Designing a minibinder against bacterial ATP synthase subunit delta

Target, bacterial ATP synthase subunit delta: MNYNRVAFRYAKALLLSCDNDEKLKTVFNDMMFVKKTFEESQELKIFIDSKVIKDSDKLATLNNIFDNLDNLSKNMVKLLMKNRRIDLFDDVSNSFTIIYNKHVGNQEVILKTASAVSSSKMEEIENKVKALTSKNVNLTNVVDQEIVGGFVLRVGDLQYNASFKNQLKKLEQEFLNISIQ

Starting binder: SLVERLVDLVRESGDARAAFEEVEDEVGDTNEFYAAAIKELRRRGMNDGIMKLAVAVIDYDPENIDLDFIRRLAQ

Predicted structure:
């Protein structure tokens, strides 16, 4: 996924506008809702990208859909409209979740396995990845029956350096007990 | 001070981007300046301009913005 640098600037501005951790968390939840809404509705994406729909109509529609957002999040929508950048709103929401997770030290991790993983094993994996990354870990188990004899860990959506990649590979080997192979 | 001048310009014009553009050539450390500006805007109850100022400062020096530092110093 290519990151929109302009959208990151708006996302950074939104994060800096949160004057306490409660507001920051509230706005994060708002941006996750926005992200999910755009992921689930191609019609909304087409509507926002339309060149024939007036900005006032776009704003009215977005205000109706996102009526329950915090006022600070709504102010971001108004700012994007004023600057004629409402087409970036989806990208801003995505960029904000990335910046937020980095700011609070969270690490998103996807564990793909052939079958569902128990809660106790999930905690064990979380603790190992937390020790490796020195971050809080949000672990999600995705079942993919095409995975043969093991699991796959995906850490974040961003590039990671060669040293981190090697450490992650060693962790996978520890759980598979394949270091002899 | 430069921060007080900025904030006075924001109050007079209502336009945080335009206010920043008036003083941007005199800004030294971008992170320290921005943290001080946010703190002063909050102290004066001028919260409406913070997001607009943030966009202007980030556009001015996008590679040097340290979000953690700014939030801690502006607290």
């Amino acid at each position: 996924m290519n990151y929109n640098r302009v959208a990151f600037r708006y996302a950074k501005a939104l994060l800096l506008s949160c004057d306490n951790d409660e507001k920051l968390k509230t706005v994060f939840n708002d941006m996750m809702f926005v992200k999910k809404t755009f992921e689930e509705s191609q019609e909304l994406k087409i509507f926002i990208d339309s060149k024939v729909i007036k900005d006032s109509d776009k704003l009215a529609t977005l205000n109706n859909i996102f009526d329950n957002l915090d006022n600070l999040s709504k102010n971001m929508v108004k700012l994007l409209m004023k600057n004629r950048r409402i087409d970036l709103f989806d990208d801003v929401s995505n960029s904000f979740t990335i910046i937020y997770n980095k700011h609070v030290g969270n690490q998103e991790v996807i564990l793909k396995t052939a079958s569902a993983v128990s809660s106790s094993k999930m905690e064990e994996i979380e603790n190992k990845v937390k020790a490796l990354t020195s971050k809080n870990v949000n672990l999600t188990n995705v079942v993919d029956q095409e995975i043969v004899g093991g699991f796959v860990l995906r850490v974040g959506d961003l590039q990671y350096n060669a040293s981190f990649k090697n450490q992650l590979k060693k962790l996978e080997q520890e759980f598979l007990n394949i270091s002899i192979q | 001070s430069l921060v007080e001048r900025l904030v006075d310009l924001v109050r007079e014009s209502g336009d945080a981007r335009a206010a920043f553009e008036e003083v941007e050539d005199e800004v030294g450390d971008t992170n320290e300046f921005y943290a001080a500006a946010i703190k002063e805007l909050r102290r004066r109850g001028m919260n409406d301009g913070i997001m607009k100022l943030a966009v202007a400062v980030i556009d001015y020096d996008p590679e040097n913005i340290d979000l953690d530092f700014i939030r801690r110093l502006a607290q």

All structures and binding effects here were computed, not measured, and may be mistaken.

1. With Met51Leu, the binder's predicted association with the target seemed to hold. The swap, in binder helix 4, exchanged a flexible hydrophobic side chain for a branched one. Neither version could be placed reliably on the target, so there were no contacts to compare, and the starting design was kept.

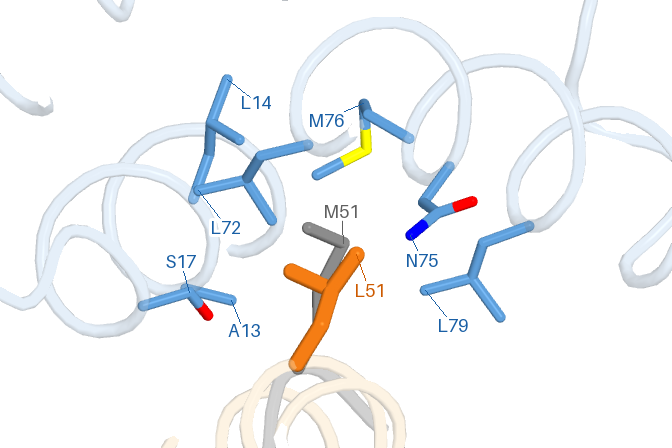
Met51Leu, with the old side chain in gray, the new one in orange, and target residues including Ala13, Met76 and Leu79 in blue. Throughout, dashed lines are the polar contacts of just the one model drawn; only those that persist from model to model count as bonds in the text.

2. With Val55Leu in place, the target was predicted to be engaged far better than by the starting design. The binder now took up a well-defined position, with Leu55 of helix 4 resting against target Arg9, Tyr10 and Ala13. Leucine reaches farther than valine and suits a helix better, and either property may have helped. This candidate became the best design so far.

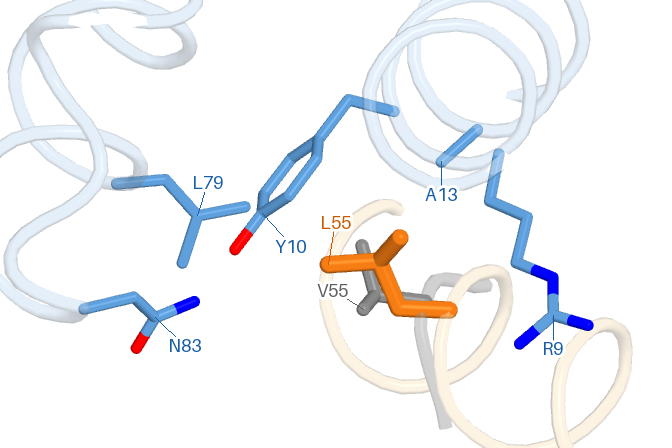
Val55Leu with target Arg9, Tyr10, Ala13, Leu79 and Asn83.

3. Asp68Asn made predicted binding weaker than in the best design so far. Both side chains at this helix 5 position hydrogen-bonded to target His103, but binder Arg71 lost its own bond to that histidine. The negative charge of aspartate may have helped to position the arginine, about a helical turn away. Asp68 stayed.

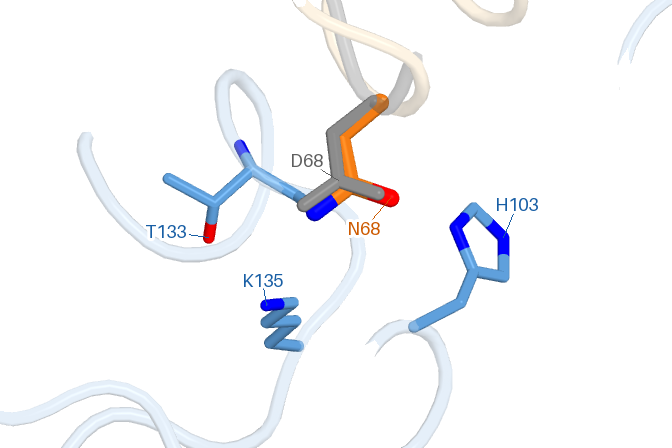
Asp68Asn with target His103, Thr133 and Lys135, the old binder superimposed on the new pose.

4. The modelled complex with the binder bearing Met51Ile was likely far looser than with the best design so far. From helix 4, Met51 lay against target Ala13, Ser17, Leu72, Asn75, Met76 and Leu79. Isoleucine kept only Leu72, Asn75 and Leu79, although binder Ile58 gained contact with target Leu16. The shorter, branched side chain probably fitted this pocket poorly, and methionine was retained.

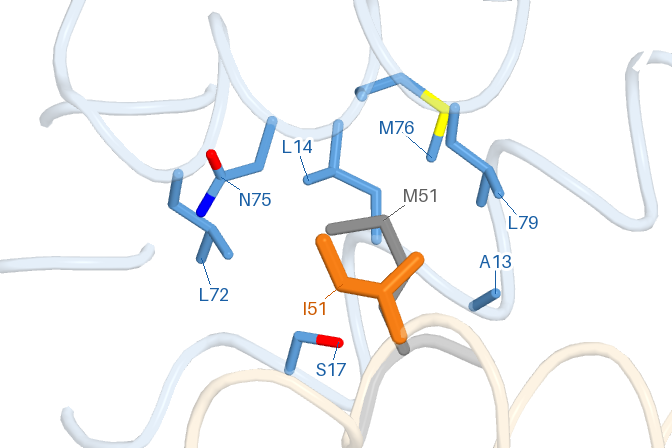
Met51Ile among target Ala13, Leu14, Ser17, Leu72, Asn75, Met76 and Leu79.

5. The computed outcome of Asp59Glu was a complex of about unchanged stability. Asp59, in helix 4, formed a salt bridge with target Arg9, whereas the longer glutamate only grazed it. Binder Leu55 also lost contact with target Ala13. Neither interaction appeared essential, but the swap offered no gain and was set aside.

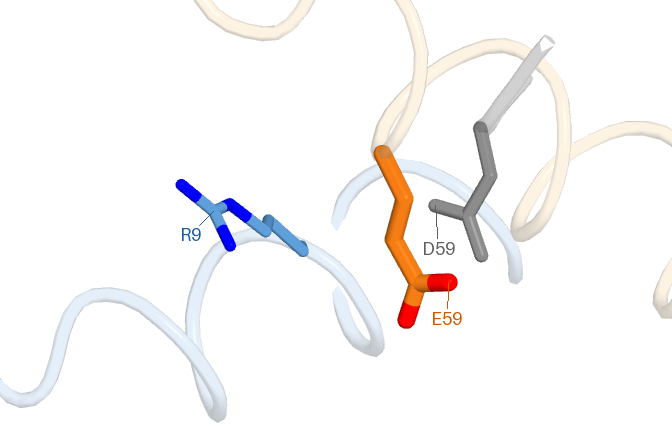
Asp59Glu beside target Arg9.

6. Once Lys52Glu was in the sequence, affinity was expected to be higher. Lys52, in helix 4, had held a positive charge close to target Lys82, and glutamate formed a salt bridge with it instead. Turning repulsion into attraction was the likely benefit, though binder Ala54 also gained contact with target Leu16. The swap joined Val55Leu in the best design so far.

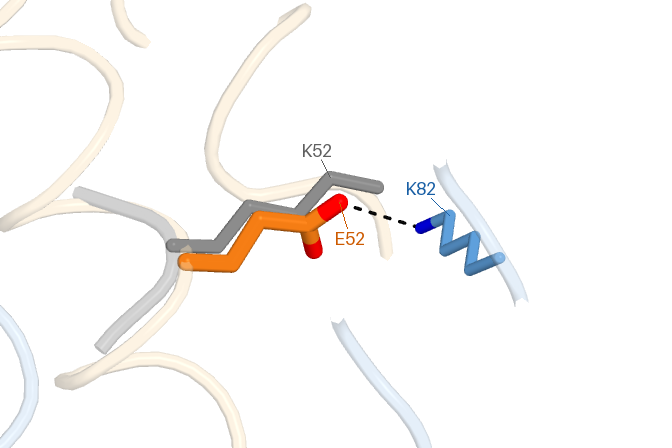
Lys52Glu beside target Lys82.

7. With Arg71Ser, the modelled association seemed to deteriorate. From helix 5, Arg71 made a salt bridge with target Asp21 and hydrogen bonds to target His103 and the Cys18 backbone. Serine, short and uncharged, merely brushed target Leu15, Leu16 and His103. New hydrogen bonds from binder Arg42 to the target backbone at Ser17 and Cys18 apparently did not compensate, and Arg71 was kept.

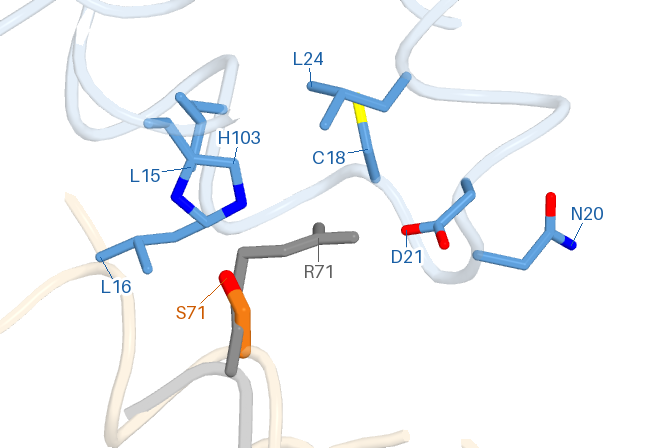
Arg71Ser with target residues including Leu15, Leu16, Cys18, Asp21 and His103.

8. With Glu63Asp in place, the target was predicted to be engaged about as well as by the best design so far. Glu63, in a binder loop, had formed a salt bridge with target Arg5, while the shorter aspartate found no lasting partner. A charge pair on a loop can be worth little when water competes for it, as may have happened here. The swap was not kept.

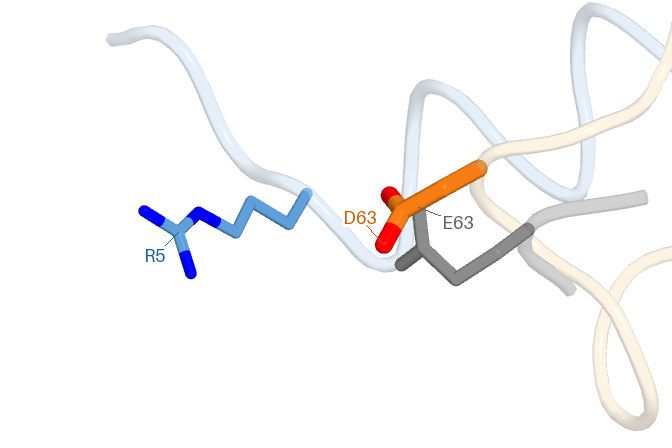
Glu63Asp with target Arg5.

9. Asp59Gly made computed binding weaker. The salt bridge to target Arg9 disappeared and binder Ala54 left target Leu16, although binder Asp68 gained a salt bridge with target Lys135 and binder Arg71 met target Leu15. Glutamate had given up the Arg9 bridge without penalty, so a likelier cause was glycine's flexibility, which could have destabilized helix 4. Asp59 remained.

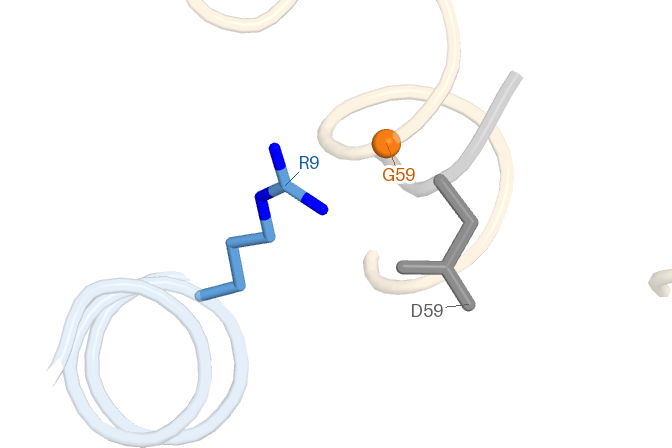
Asp59Gly beside target Arg9.

10. The modelled complex with the binder bearing Met51Ile, this time alongside Glu52, was likely looser than with the best design so far. Isoleucine kept most of methionine's target partners but lost Ser17, whose backbone gained a hydrogen bond from binder Arg42. The penalty was milder than before, yet its return suggested that touching similar residues did not amount to filling the pocket equally well. Met51 again stayed.

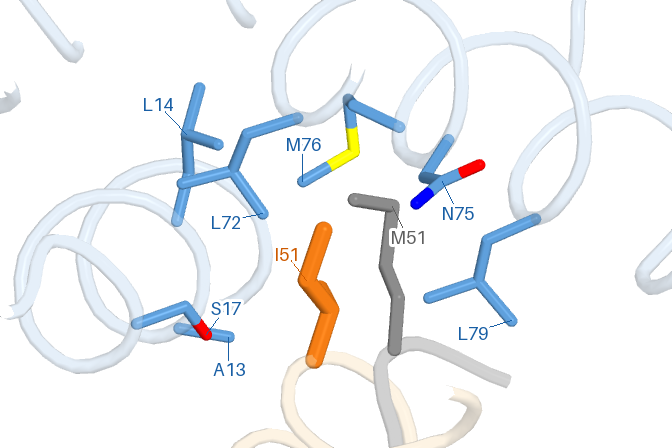
Met51Ile with target residues including Ala13, Ser17, Met76 and Leu79.

11. The predicted outcome of Ile38Thr was an essentially unchanged complex. Ile38, in helix 3, had only skimmed target Leu16, and threonine made no consistent contact, while binder Arg42 gained a hydrogen bond to the target's Ser17 backbone. Position 38 seemed too peripheral for a smaller, more polar side chain to matter. The swap was not carried forward.

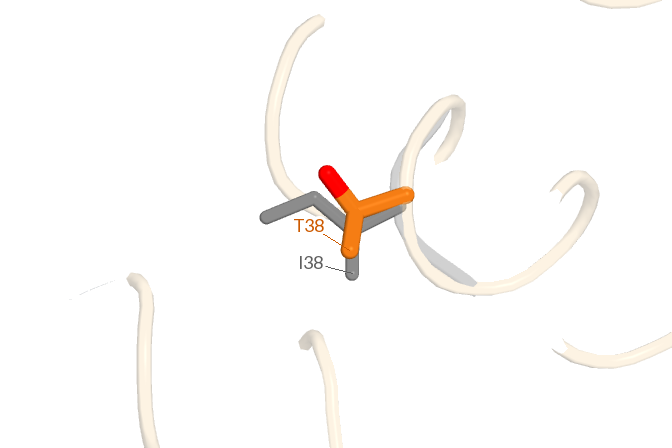
Ile38Thr, the old binder superimposed on the new pose, with no target residue near enough to draw.

12. Once Arg42Gln was in the sequence, expected affinity was about the same. Arg42, in helix 3, had hydrogen-bonded to the backbone of target Leu16 and leaned on target Asp19, while glutamine scarcely reached Asp19. Holding a long, flexible arginine still has a cost, which may have offset the value of those contacts. The best design so far kept Arg42.

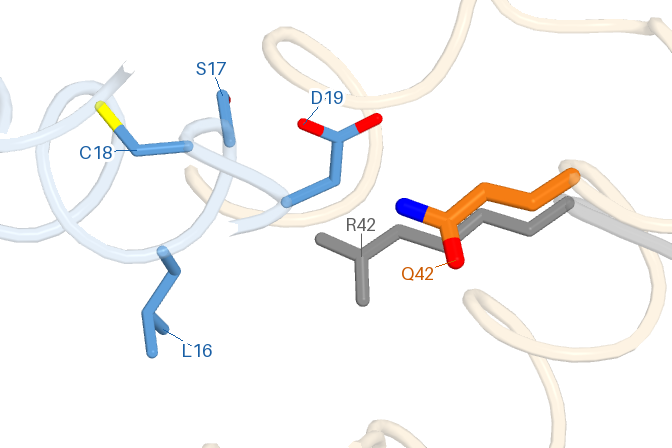
Arg42Gln with target Leu16, Ser17, Cys18 and Asp19.

13. With Tyr34Leu, the predicted association seemed to improve. Tyr34, in helix 3, had rested against target Leu16, whereas leucine hardly met it, so the contacts did not explain the gain. Possibly the smaller side chain let the binder's helices settle more comfortably. The swap joined Lys52Glu/Val55Leu in the best design so far.

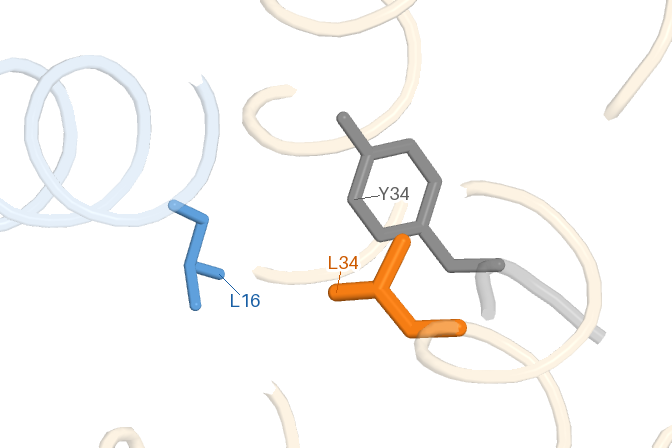
Tyr34Leu beside target Leu16.

14. With Ile58Lys in place, the target was predicted to be engaged far worse than by the best design so far. Ile58, in helix 4, had nestled against target Arg9, Lys12 and Ala13, and with lysine the binder could no longer be placed reliably. Isoleucine probably covered the hydrocarbon stems of those basic residues, whereas lysine would have brought another positive charge among them. Ile58 was retained.

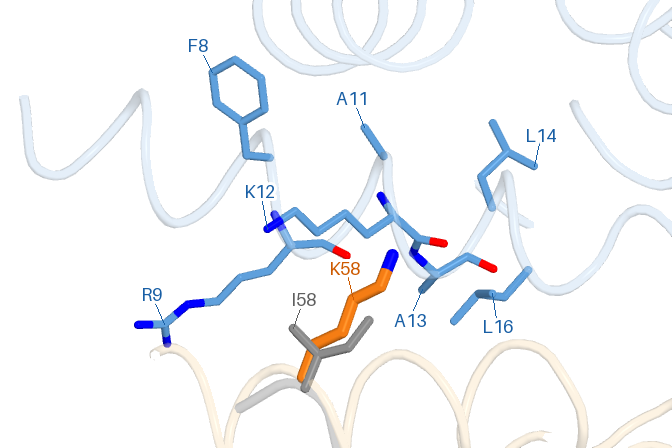
Ile58Lys, the variant superimposed on the earlier design's pose, with target residues including Arg9, Lys12 and Ala13.

15. Phe69Glu made no appreciable difference to computed binding. Phe69, in helix 5, had lain against target Asn161, and glutamate held no stable contact. That an aromatic ring could give way to a charged group suggested that this contact contributed little. The swap was left out.

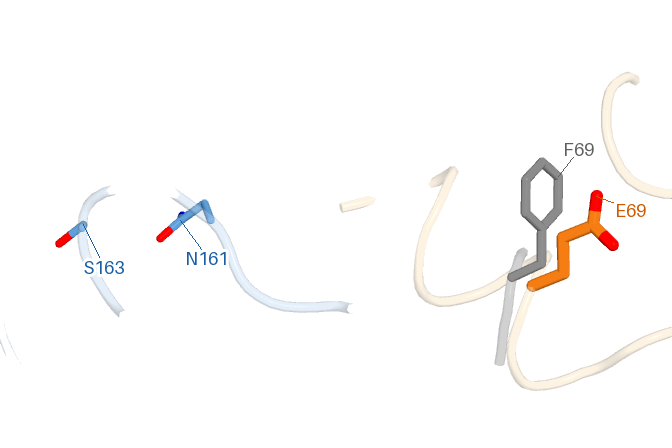
Phe69Glu with target Asn161 and Ser163.

16. The modelled complex with the binder bearing Leu67Val was likely about as tight as with the best design so far. Both side chains, in helix 5, sat against target Lys12, Leu15 and Leu16, and binder Arg71 gained contact with target Leu24. The smaller hydrophobic residue apparently covered this patch adequately, but it brought no advantage and Leu67 stayed.

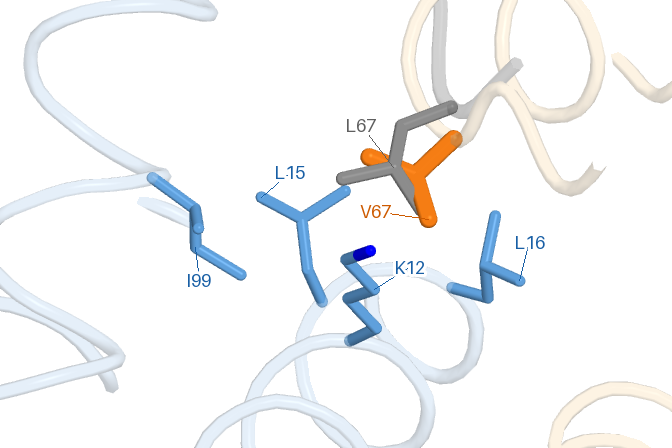
Leu67Val with target Lys12, Leu15, Leu16 and Ile99.

17. The computed outcome of Asp59His was a complex of much the same stability. A hydrogen bond to target Arg9 replaced the salt bridge. Taken with the glutamate and glycine candidates, this suggested that having a side chain at this point in helix 4 mattered more than having a negative charge. The swap was not adopted.

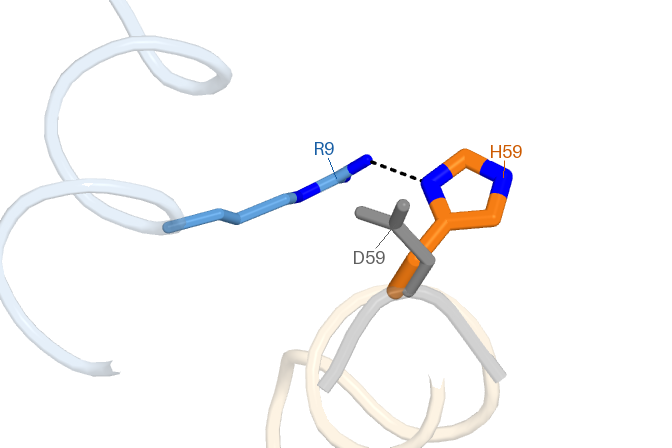
Asp59His beside target Arg9.

18. Once Met51Trp was in the sequence, affinity was expected to be far lower. Tryptophan kept target Ala13, Ser17 and Leu79 and reached Tyr10 and Leu14, but gave up Leu72, Asn75 and Met76. Binder Leu55 also lost target Leu79, and binder Arg71 lost its hydrogen bond to the target's Cys18 backbone. The bulky, rigid ring probably could not follow methionine into the pocket and disturbed the wider interface. Met51 was kept.

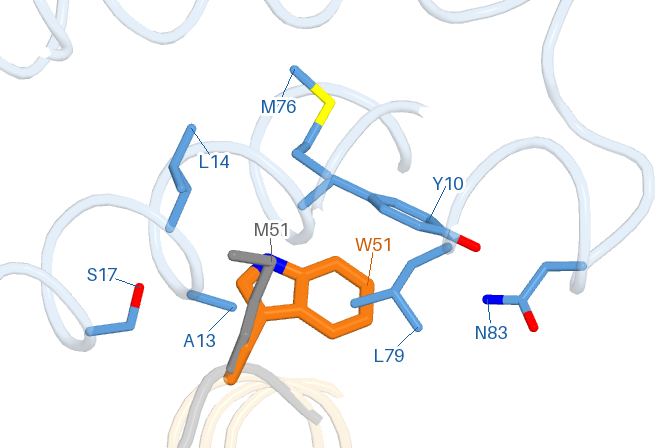
Met51Trp among target Tyr10, Ala13, Leu14, Ser17, Met76, Leu79 and Asn83.

The best design overall was candidate 13, which carried Tyr34Leu/Lys52Glu/Val55Leu and was predicted to bind far better than the start.

Final binder: SLVERLVDLVRESGDARAAFEEVEDEVGDTNEFLAAAIKELRRRGMNDGIMELALAVIDYDPENIDLDFIRRLAQ

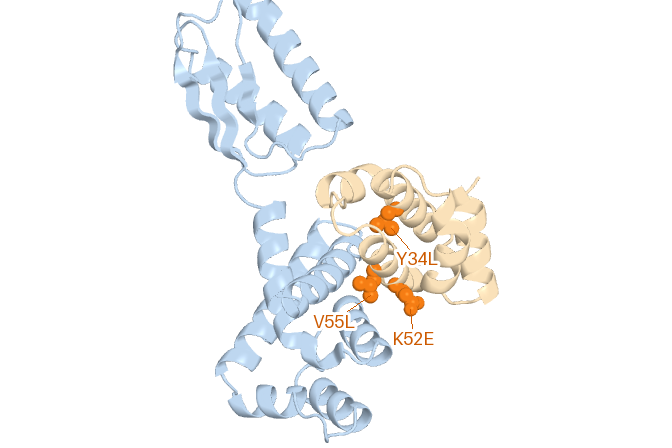
The whole final complex, with the target in pale blue, the binder in pale orange and the Tyr34Leu/Lys52Glu/Val55Leu side chains as orange spheres.

Against this target, the predictions favored a closely fitted hydrophobic face on binder helix 4. That meant flexible methionine at 51 for the pocket around target Ala13, Met76 and Leu79, leucine at 55 against target Arg9 and Tyr10, and nonpolar isoleucine at 58 against target Arg9, Lys12 and Ala13. Around this face they favored glutamate at 52 opposite target Lys82, aspartate at 68 near target His103 and Lys135, and arginine at 71 reaching target Cys18, Asp21 and His103. Leucine was preferred to tyrosine at binder position 34, for uncertain reasons, and either leucine or valine served at 67.

Binder positions 38, 42, 63 and 69 tolerated the swaps tried, and 59 accepted glutamate or histidine. The predictions argued against isoleucine or tryptophan at 51, lysine at 52 or 58 beside the target's positive charges, glycine within the helix at 59, and giving up the charged side chains at 68 and 71.